# Reading the interface of a minibinder for a Uma2 endonuclease

A lone phenylalanine is the only aromatic residue in this site on a Sphingomonas Uma2-family endonuclease. A 93-residue minibinder starts with its first helix against that ring and its first strand paired with a target strand. All structures and binding changes here are computed, and none is confirmed by measurement.

Target: MLSPVEYPLLSAEDFLDINFGDRKAELDNGVIRMMAGGTARHVLVQGNILVALASRLRDSDCTPFTSIMAAQTHAYSVRYPDVTIYRSGSGREHDDARAFDDPVVIFEVMSAGTSRTNLVVKLEEYTALESVDTIVFVDIARERLRVIQRTGVGA

Starting binder, the first lead: RLSLAEWIAAALDDIKDLLHLLLDPPDDDDDIFSLVPALARRSSGATRVTIDFDLKGGEVVVTLYGDDDDDDDDDDERVVRRYRFPFSELRRR

Structure prediction before any mutation:
């Protein structure tokens, strides 16, 4: 009548090998979560951020990536921020990489249906990455921006 | 020609202006964005800063967090200081 089947937590390495076809998923502490598509307004804001960043970063060692590029935040979580900036360097010379674990700047565009609990978890994960200097949350519905930056020595 | 470090710094400092443009805000005073990060980065003792732009409410709130309390009973970082700037006080007229 029971005999629950215990599933081991899925690692980021194993998750990145799964082909979801036309669907998009993220890994949340070992659990696969299917991702919904964005609204037209969400996608337009995301695209405008990417275009502006690409223009400003053209002659720098920083490269913006779309939400197709994974950010591995730890061994059991893989996220797809709307726009992410990475420094040029080792690892990126291998064009077939599917994830990086050293983002510098992360942009998340929020919609009215976004779970606040999920945002708290993501914020904790992103701030735990030593490479992260800046996290930007864009709240389209409330017309609010939140910029979170490391400061000073050690931050 | 900017150095590499200056390119990175300029791109990161311009993120707020970029988002301001993308959201079509009513405020066109660029000084507000250049002043807020400078204030936050000069505060000693802070490990993280949060800058909240409320475009409808017309204000910016800067919150400085520190970790001068080593007690880990609470996972929240401690608020060291908070500044509030109405856009009317910072806006060029």
């Amino acid at each position: 009548m029971l005999s629950p089947v215990e599933y081991p937590l899925l690692s980021a390495e194993d998750f990145l090998d799964i082909n979801f076809g036309d669907r998009k998923a993220e890994l949340d502490n070992g659990v696969i979560r299917m991702m919904a598509g964005g609204t037209a307004r969400h996608v337009l804001v995301q695209g405008n951020i990417l275009v502006a960043l690409a223009s400003r970063l053209r002659d720098s060692d920083c490269t913006p990536f779309t939400s197709i590029m994974a950010a591995q935040t730890h061994a059991y979580s893989v996220r797809y921020p709307d726009v992410t900036i990475y420094r040029s360097g080792s690892g990126r010379e291998h064009d077939d990489a599917r994830a990086f674990d050293d983002p510098v700047v992360i942009f998340e565009v929020m919609s009215a249906g976004t779970s606040r609990t999920n945002l708290v978890v993501k914020l904790e994960e992103y701030t735990a990455l030593e490479s992260v200097d800046t996290i930007v949350f864009v709240d389209i519905a409330r017309e609010r921006l939140r910029v979170i930056q490391r400061t000073g020595v050690g931050a | 020609r900017l150095s590499l470090a200056e390119w990175i710094a300029a791109a990161l400092d311009d993120i707020k202006d970029l988002l301001h443009l993308l959201l079509d805000p009513p405020d066109d005073d660029d000084d507000i964005f250049s002043l807020v990060p400078a204030l936050a980065r000069r505060s000693s003792g802070a490990t993280r800063v949060t800058i909240d732009f409320d475009l409808k409410g017309g204000e910016v709130v800067v919150t400085l967090y520190g970790d001068d309390d080593d007690d880990d009973d609470d996972d929240d970082e401690r608020v060291v200081r908070r500044y509030r700037f109405p856009f009317s006080e910072l806006r060029r007229r």

Each design edits the current lead and is compared with it. Residues are the binder's unless marked as the target's.

## The first strand and its flanking loops

Loop residue L55 rests on target E143 and shares a backbone hydrogen bond with it. What is the predicted binding consequence of L55V?

Result: None. Valine only grazes target E143, the hydrogen bond goes and the pose shifts, apparently at little net cost.

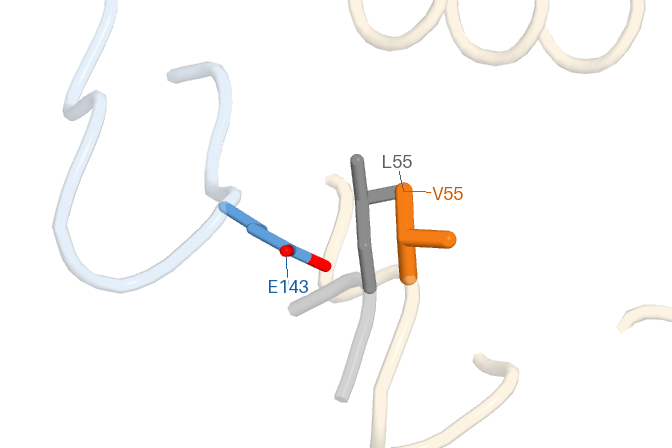
L55V beside target E143, with the old side chain gray, the new one orange and target residues blue. Dashes in these pictures mark polar contacts in a single prediction; the text follows the consensus of the predictions, so the two can differ.

Helix residue K16 has no steady target contact, while strand residue D52 forms a salt bridge with target R146. How does binding shift, if at all, with K16R+D52E?

Result: It is predicted to shift downward. No reliable pose emerges, so the cause is uncertain. Both edits preserve charge, and neither can be blamed alone.

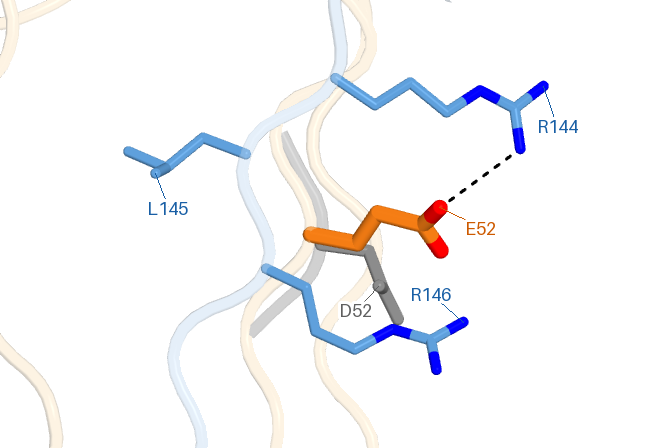
D52E with target R144, L145 and R146.

K16 remains unengaged, and L55 still meets target E143. What does K16F+L55M do to recognition of the target?

Result: Modelled recognition looks essentially the same. The pose moves, but F16 finds no lasting partner and M55 reproduces leucine's contacts.

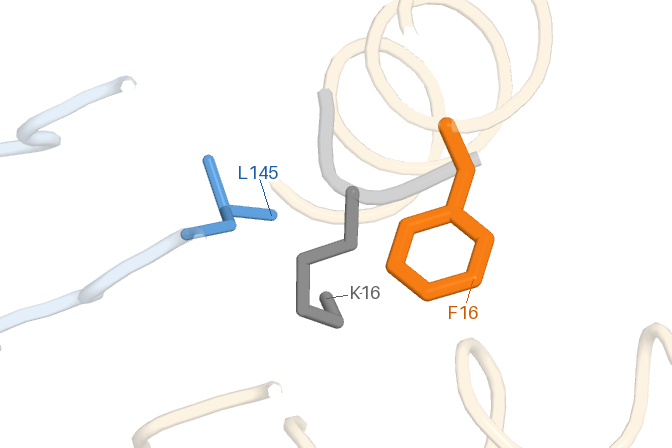
K16F near target L145, with the old binder laid onto the new pose.

L55Y puts an aromatic ring where leucine touches target E143. What is the expected effect on binding?

Result: Improvement, and this design becomes the current lead. Tyrosine keeps the packing and backbone bond in a shifted pose. Its ring may offer more surface than leucine, valine or methionine, though the contacts do not explain the gain.

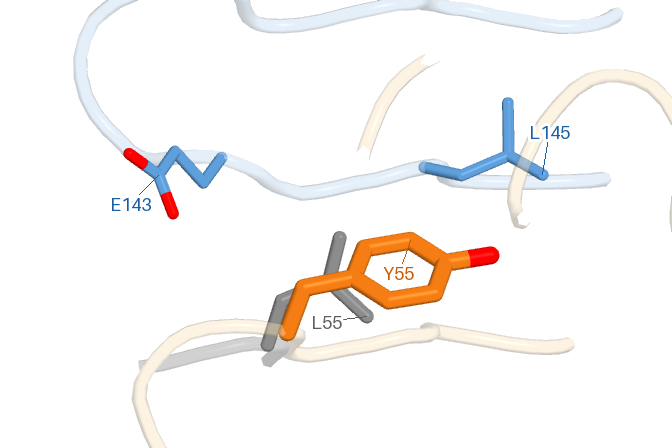
L55Y with target E143 and L145.

Loop residue A46 makes a backbone hydrogen bond to target T151. Strand residue V49 pairs with target Q149 and lies against Q149 and T151. Which way, if any, does A46G+V49T move binding?

Result: Downward, by prediction. G46 hardly reaches target T151, and T49 keeps only the backbone pairing. A more flexible loop, a more polar strand residue or both could be responsible.

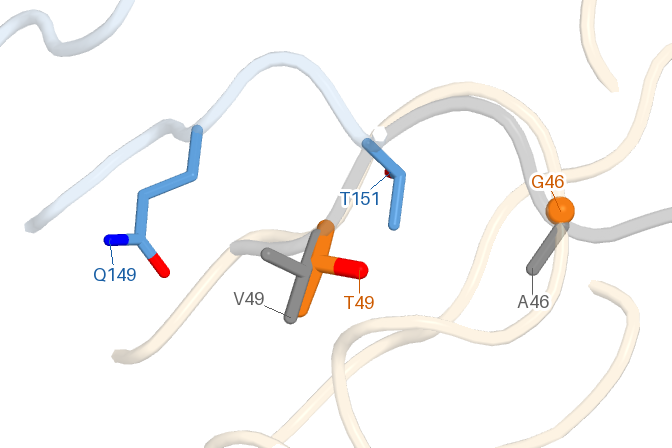
A46G+V49T with target Q149 and T151.

## The first helix

L4, near the start of the helix, leans on target R41. How does L4F affect recognition?

Result: Predicted recognition improves, making this the current lead. F4 touches target V45 as well as R41. L19 gains target R56, F33 gains target V147 and Y55 gains target L145, while D54 stops packing against target R144. The broad ring plausibly seats the helix more snugly.

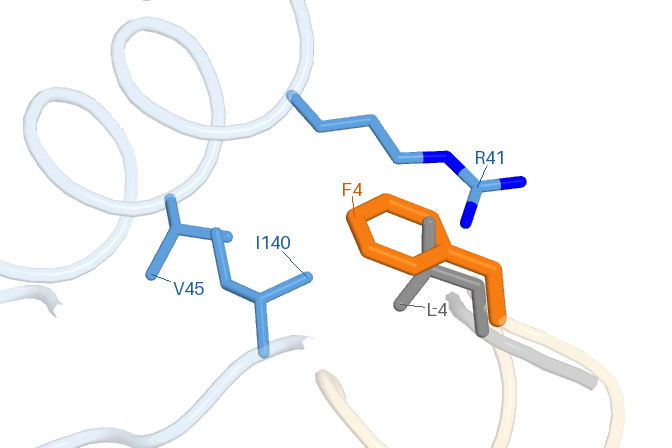
L4F with target R41, V45 and I140.

Farther along the helix, L22 sits against target V105. What verdict describes the predicted consequence of L22R?

Result: Decline. Arginine forms a salt bridge with target D133, touches target Q149 and hydrogen-bonds to the backbone of target R150. I15 gains target V136, but L18 leaves target T134, and L19 trades target L53 and R56 for V105. The polar gains seem not to repay the disturbed packing.

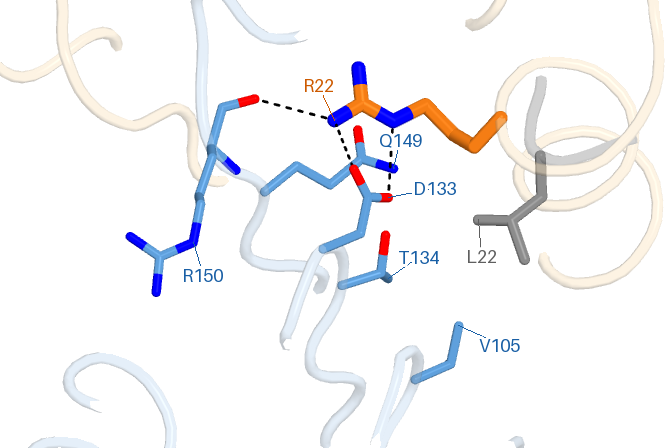
L22R with target V105, D133, T134, Q149 and R150.

F4 spans target R41 and V45. Does binding shift with F4Q?

Result: The prediction shifts downward. Glutamine merely brushes target R41 and I140. W7 loses target V138, L19 loses target R56 and F33 loses target V147, suggesting that the ring supports packing well beyond itself.

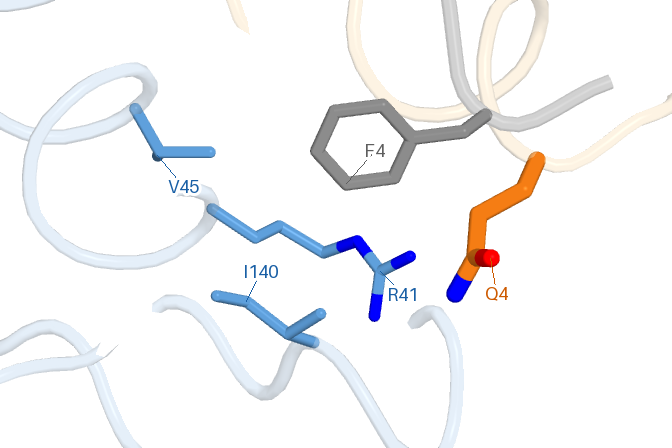
F4Q with target R41, V45 and I140.

One turn away, W7 covers target V138, I140 and E143. What is the effect of W7Y on recognition?

Result: Computed recognition suffers. Tyrosine holds no steady contact. D54 regains packing on target R144, but F4 loses target V45, F33 loses target V147 and R48 loses target T127. The smaller, more polar ring probably cannot fill tryptophan's place.

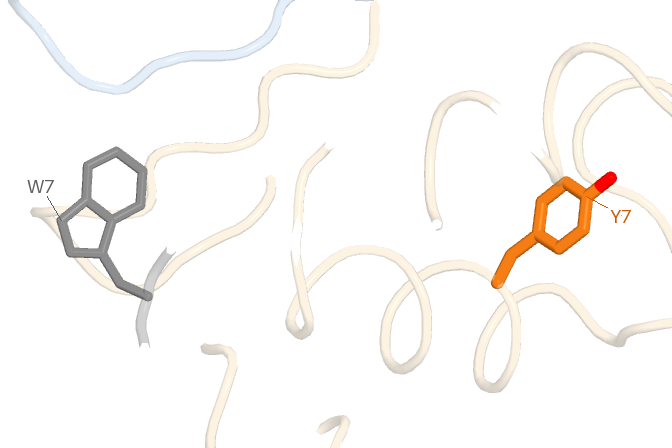
W7Y with the old binder laid onto the new pose and no target residue near enough to draw.

F4M replaces the ring on target R41 and V45 with a flexible hydrophobic chain. What is the modelled binding consequence?

Result: Decline. Methionine contacts target R41 and I140 but misses V45, and L19, F33 and R48 each lose packing. Since leucine and glutamine also trail phenylalanine, shape appears to matter along with hydrophobicity.

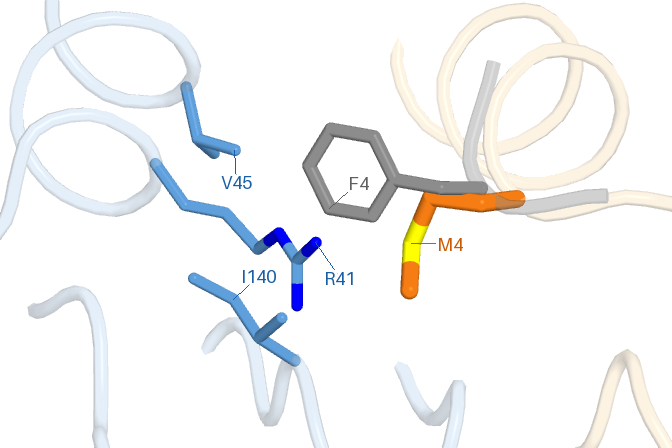
F4M with target R41, V45 and I140.

## Around the helices

P37, in the second helix, has no steady target contact, and loop residue K56 only skims target R142 and E143. How does binding shift, if at all, with P37H+K56R?

Result: It is predicted to shift upward, and both edits enter the current lead. H37 packs against target Q149 and hydrogen-bonds to it, binder R56 stays as marginal as lysine was, and R48 loses target T127. Histidine is the likelier contributor, but neither edit is tested alone.

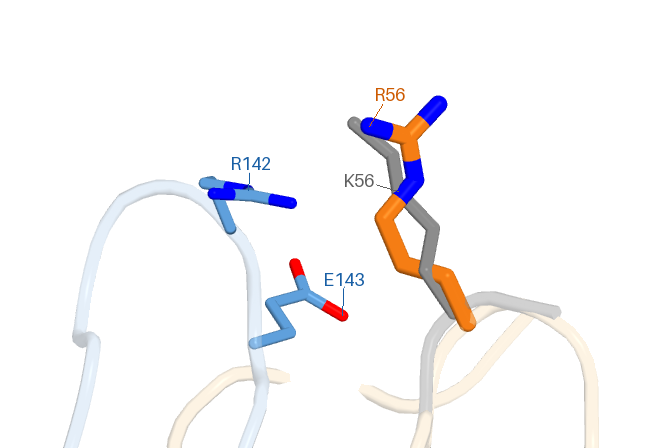
K56R with target R142 and E143.

In this lead, L22 touches target I85 and V105. How does L22R affect recognition here?

Result: Recognition suffers again in the model. Arginine gives up that packing for a salt bridge to target D133. R1 also bridges to target E143 and L18 reaches target V147, yet a nonpolar side chain still seems to suit position 22 better.

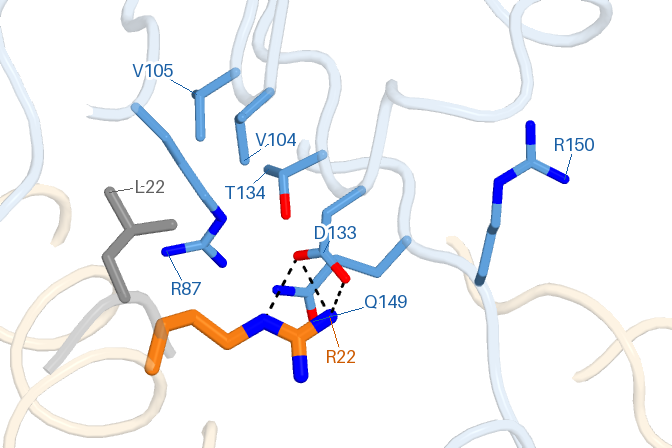
L22R with target R87, V104, V105, D133, T134, Q149 and R150.

## Along the paired strand

T50 lies against target R146. What change in binding is expected from T50V?

Result: None, so the lead stays. Valine, similar in shape, adds target I148, while L22 loses target I85. The two changes may offset each other.

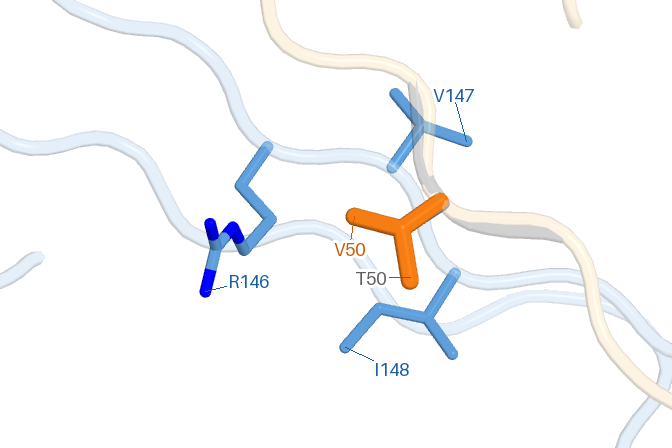
T50V with target R146, V147 and I148.

I51 meets target V147 through both backbone pairing and packing. Which way, if any, does I51L move binding?

Result: Predicted binding does not shift appreciably, and the edit is not kept. Leucine preserves those contacts, which may be why it is tolerated, although L22 loses target I85 and V49 loses target T151.

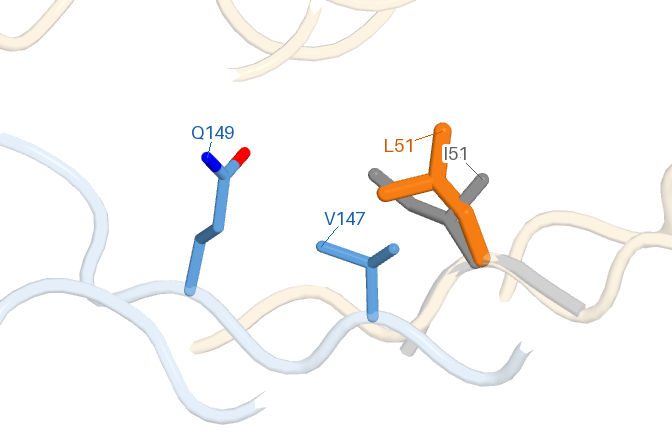
I51L with target V147 and Q149.

T50 still rests on target R146, and loop residue D71 has no steady target contact. What does T50V+D71S do to recognition?

Result: Computed recognition looks essentially the same, leaving the lead unchanged. V50 again adds target I148 as L22 loses target I85, and R1 gains a salt bridge to target E143. S71 remains unengaged, consistent with little role in binding.

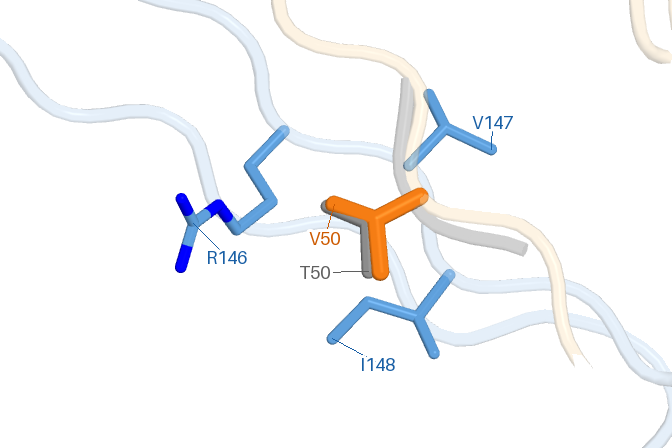
T50V with target R146, V147 and I148.

I8, in the first helix, touches target V45. Strand residue R48 lies on target I148 and makes a backbone hydrogen bond to target T151. In brief, what is the predicted consequence of I8L+R48Q?

Result: A large decline. L8 keeps target V45 and adds V138, and Q48 keeps arginine's contacts. L22, however, moves from target I85 and V105 to D133. That lost hydrophobic packing may contribute, but the contacts do not account for so large a drop, and neither edit is isolated.

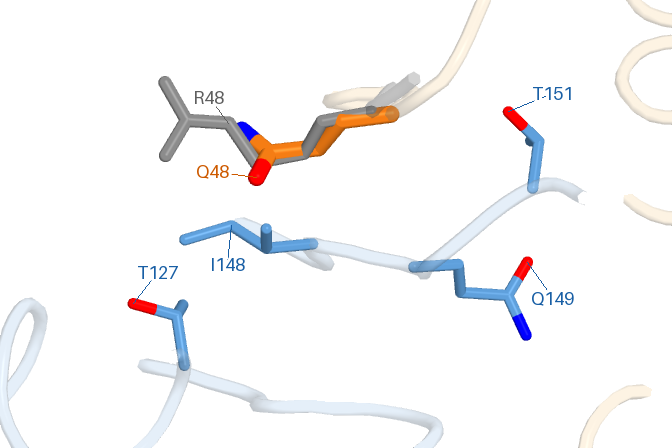
R48Q with target T127, I148, Q149 and T151.

## The whole interface

The best design carries L4F+P37H+L55Y+K56R. It is predicted to bind far better than the start, with a confidently modelled interface.

Final binder: RLSFAEWIAAALDDIKDLLHLLLDPPDDDDDIFSLVHALARRSSGATRVTIDFDYRGGEVVVTLYGDDDDDDDDDDERVVRRYRFPFSELRRR

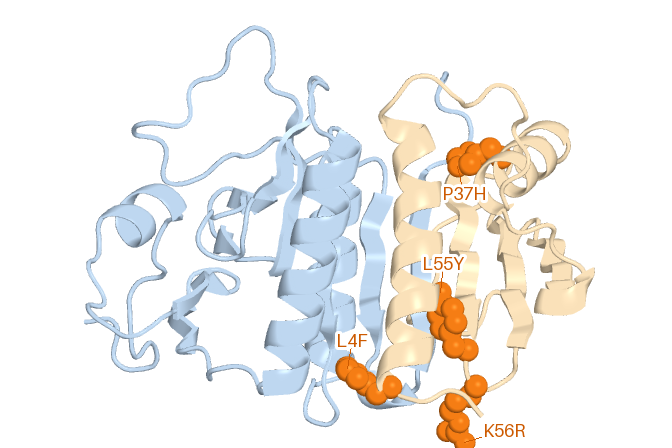
The final complex, with the target pale blue, the binder pale orange and side chains that differ from the start as orange spheres.

The predictions favor a paired strand backed by a hydrophobic helix face. Binder residues 47, 49, 51, 53 and 55 make backbone bonds along target T151 to E143, while acidic D52 and D54 meet target R146 and R144. Tyrosine is preferred at 55, and conservative swaps at 50 and 51 are tolerated.

On the first helix, the models favor phenylalanine at 4 against target R41 and V45, tryptophan at 7 over target V138 and I140, and leucine at 22 on target I85 and V105. Nonpolar I8, L12, I15, L18 and L19 complete this face, with I15 on target F107. From the second helix, F33 meets target V147 and H37 bonds to target Q149, though H37 is favored only in combination with K56R.

The predictions argue against smaller side chains at 4 and 7, against trading hydrophobic packing at 22 for a salt bridge, and against the pairs K16R+D52E, A46G+V49T and especially I8L+R48Q.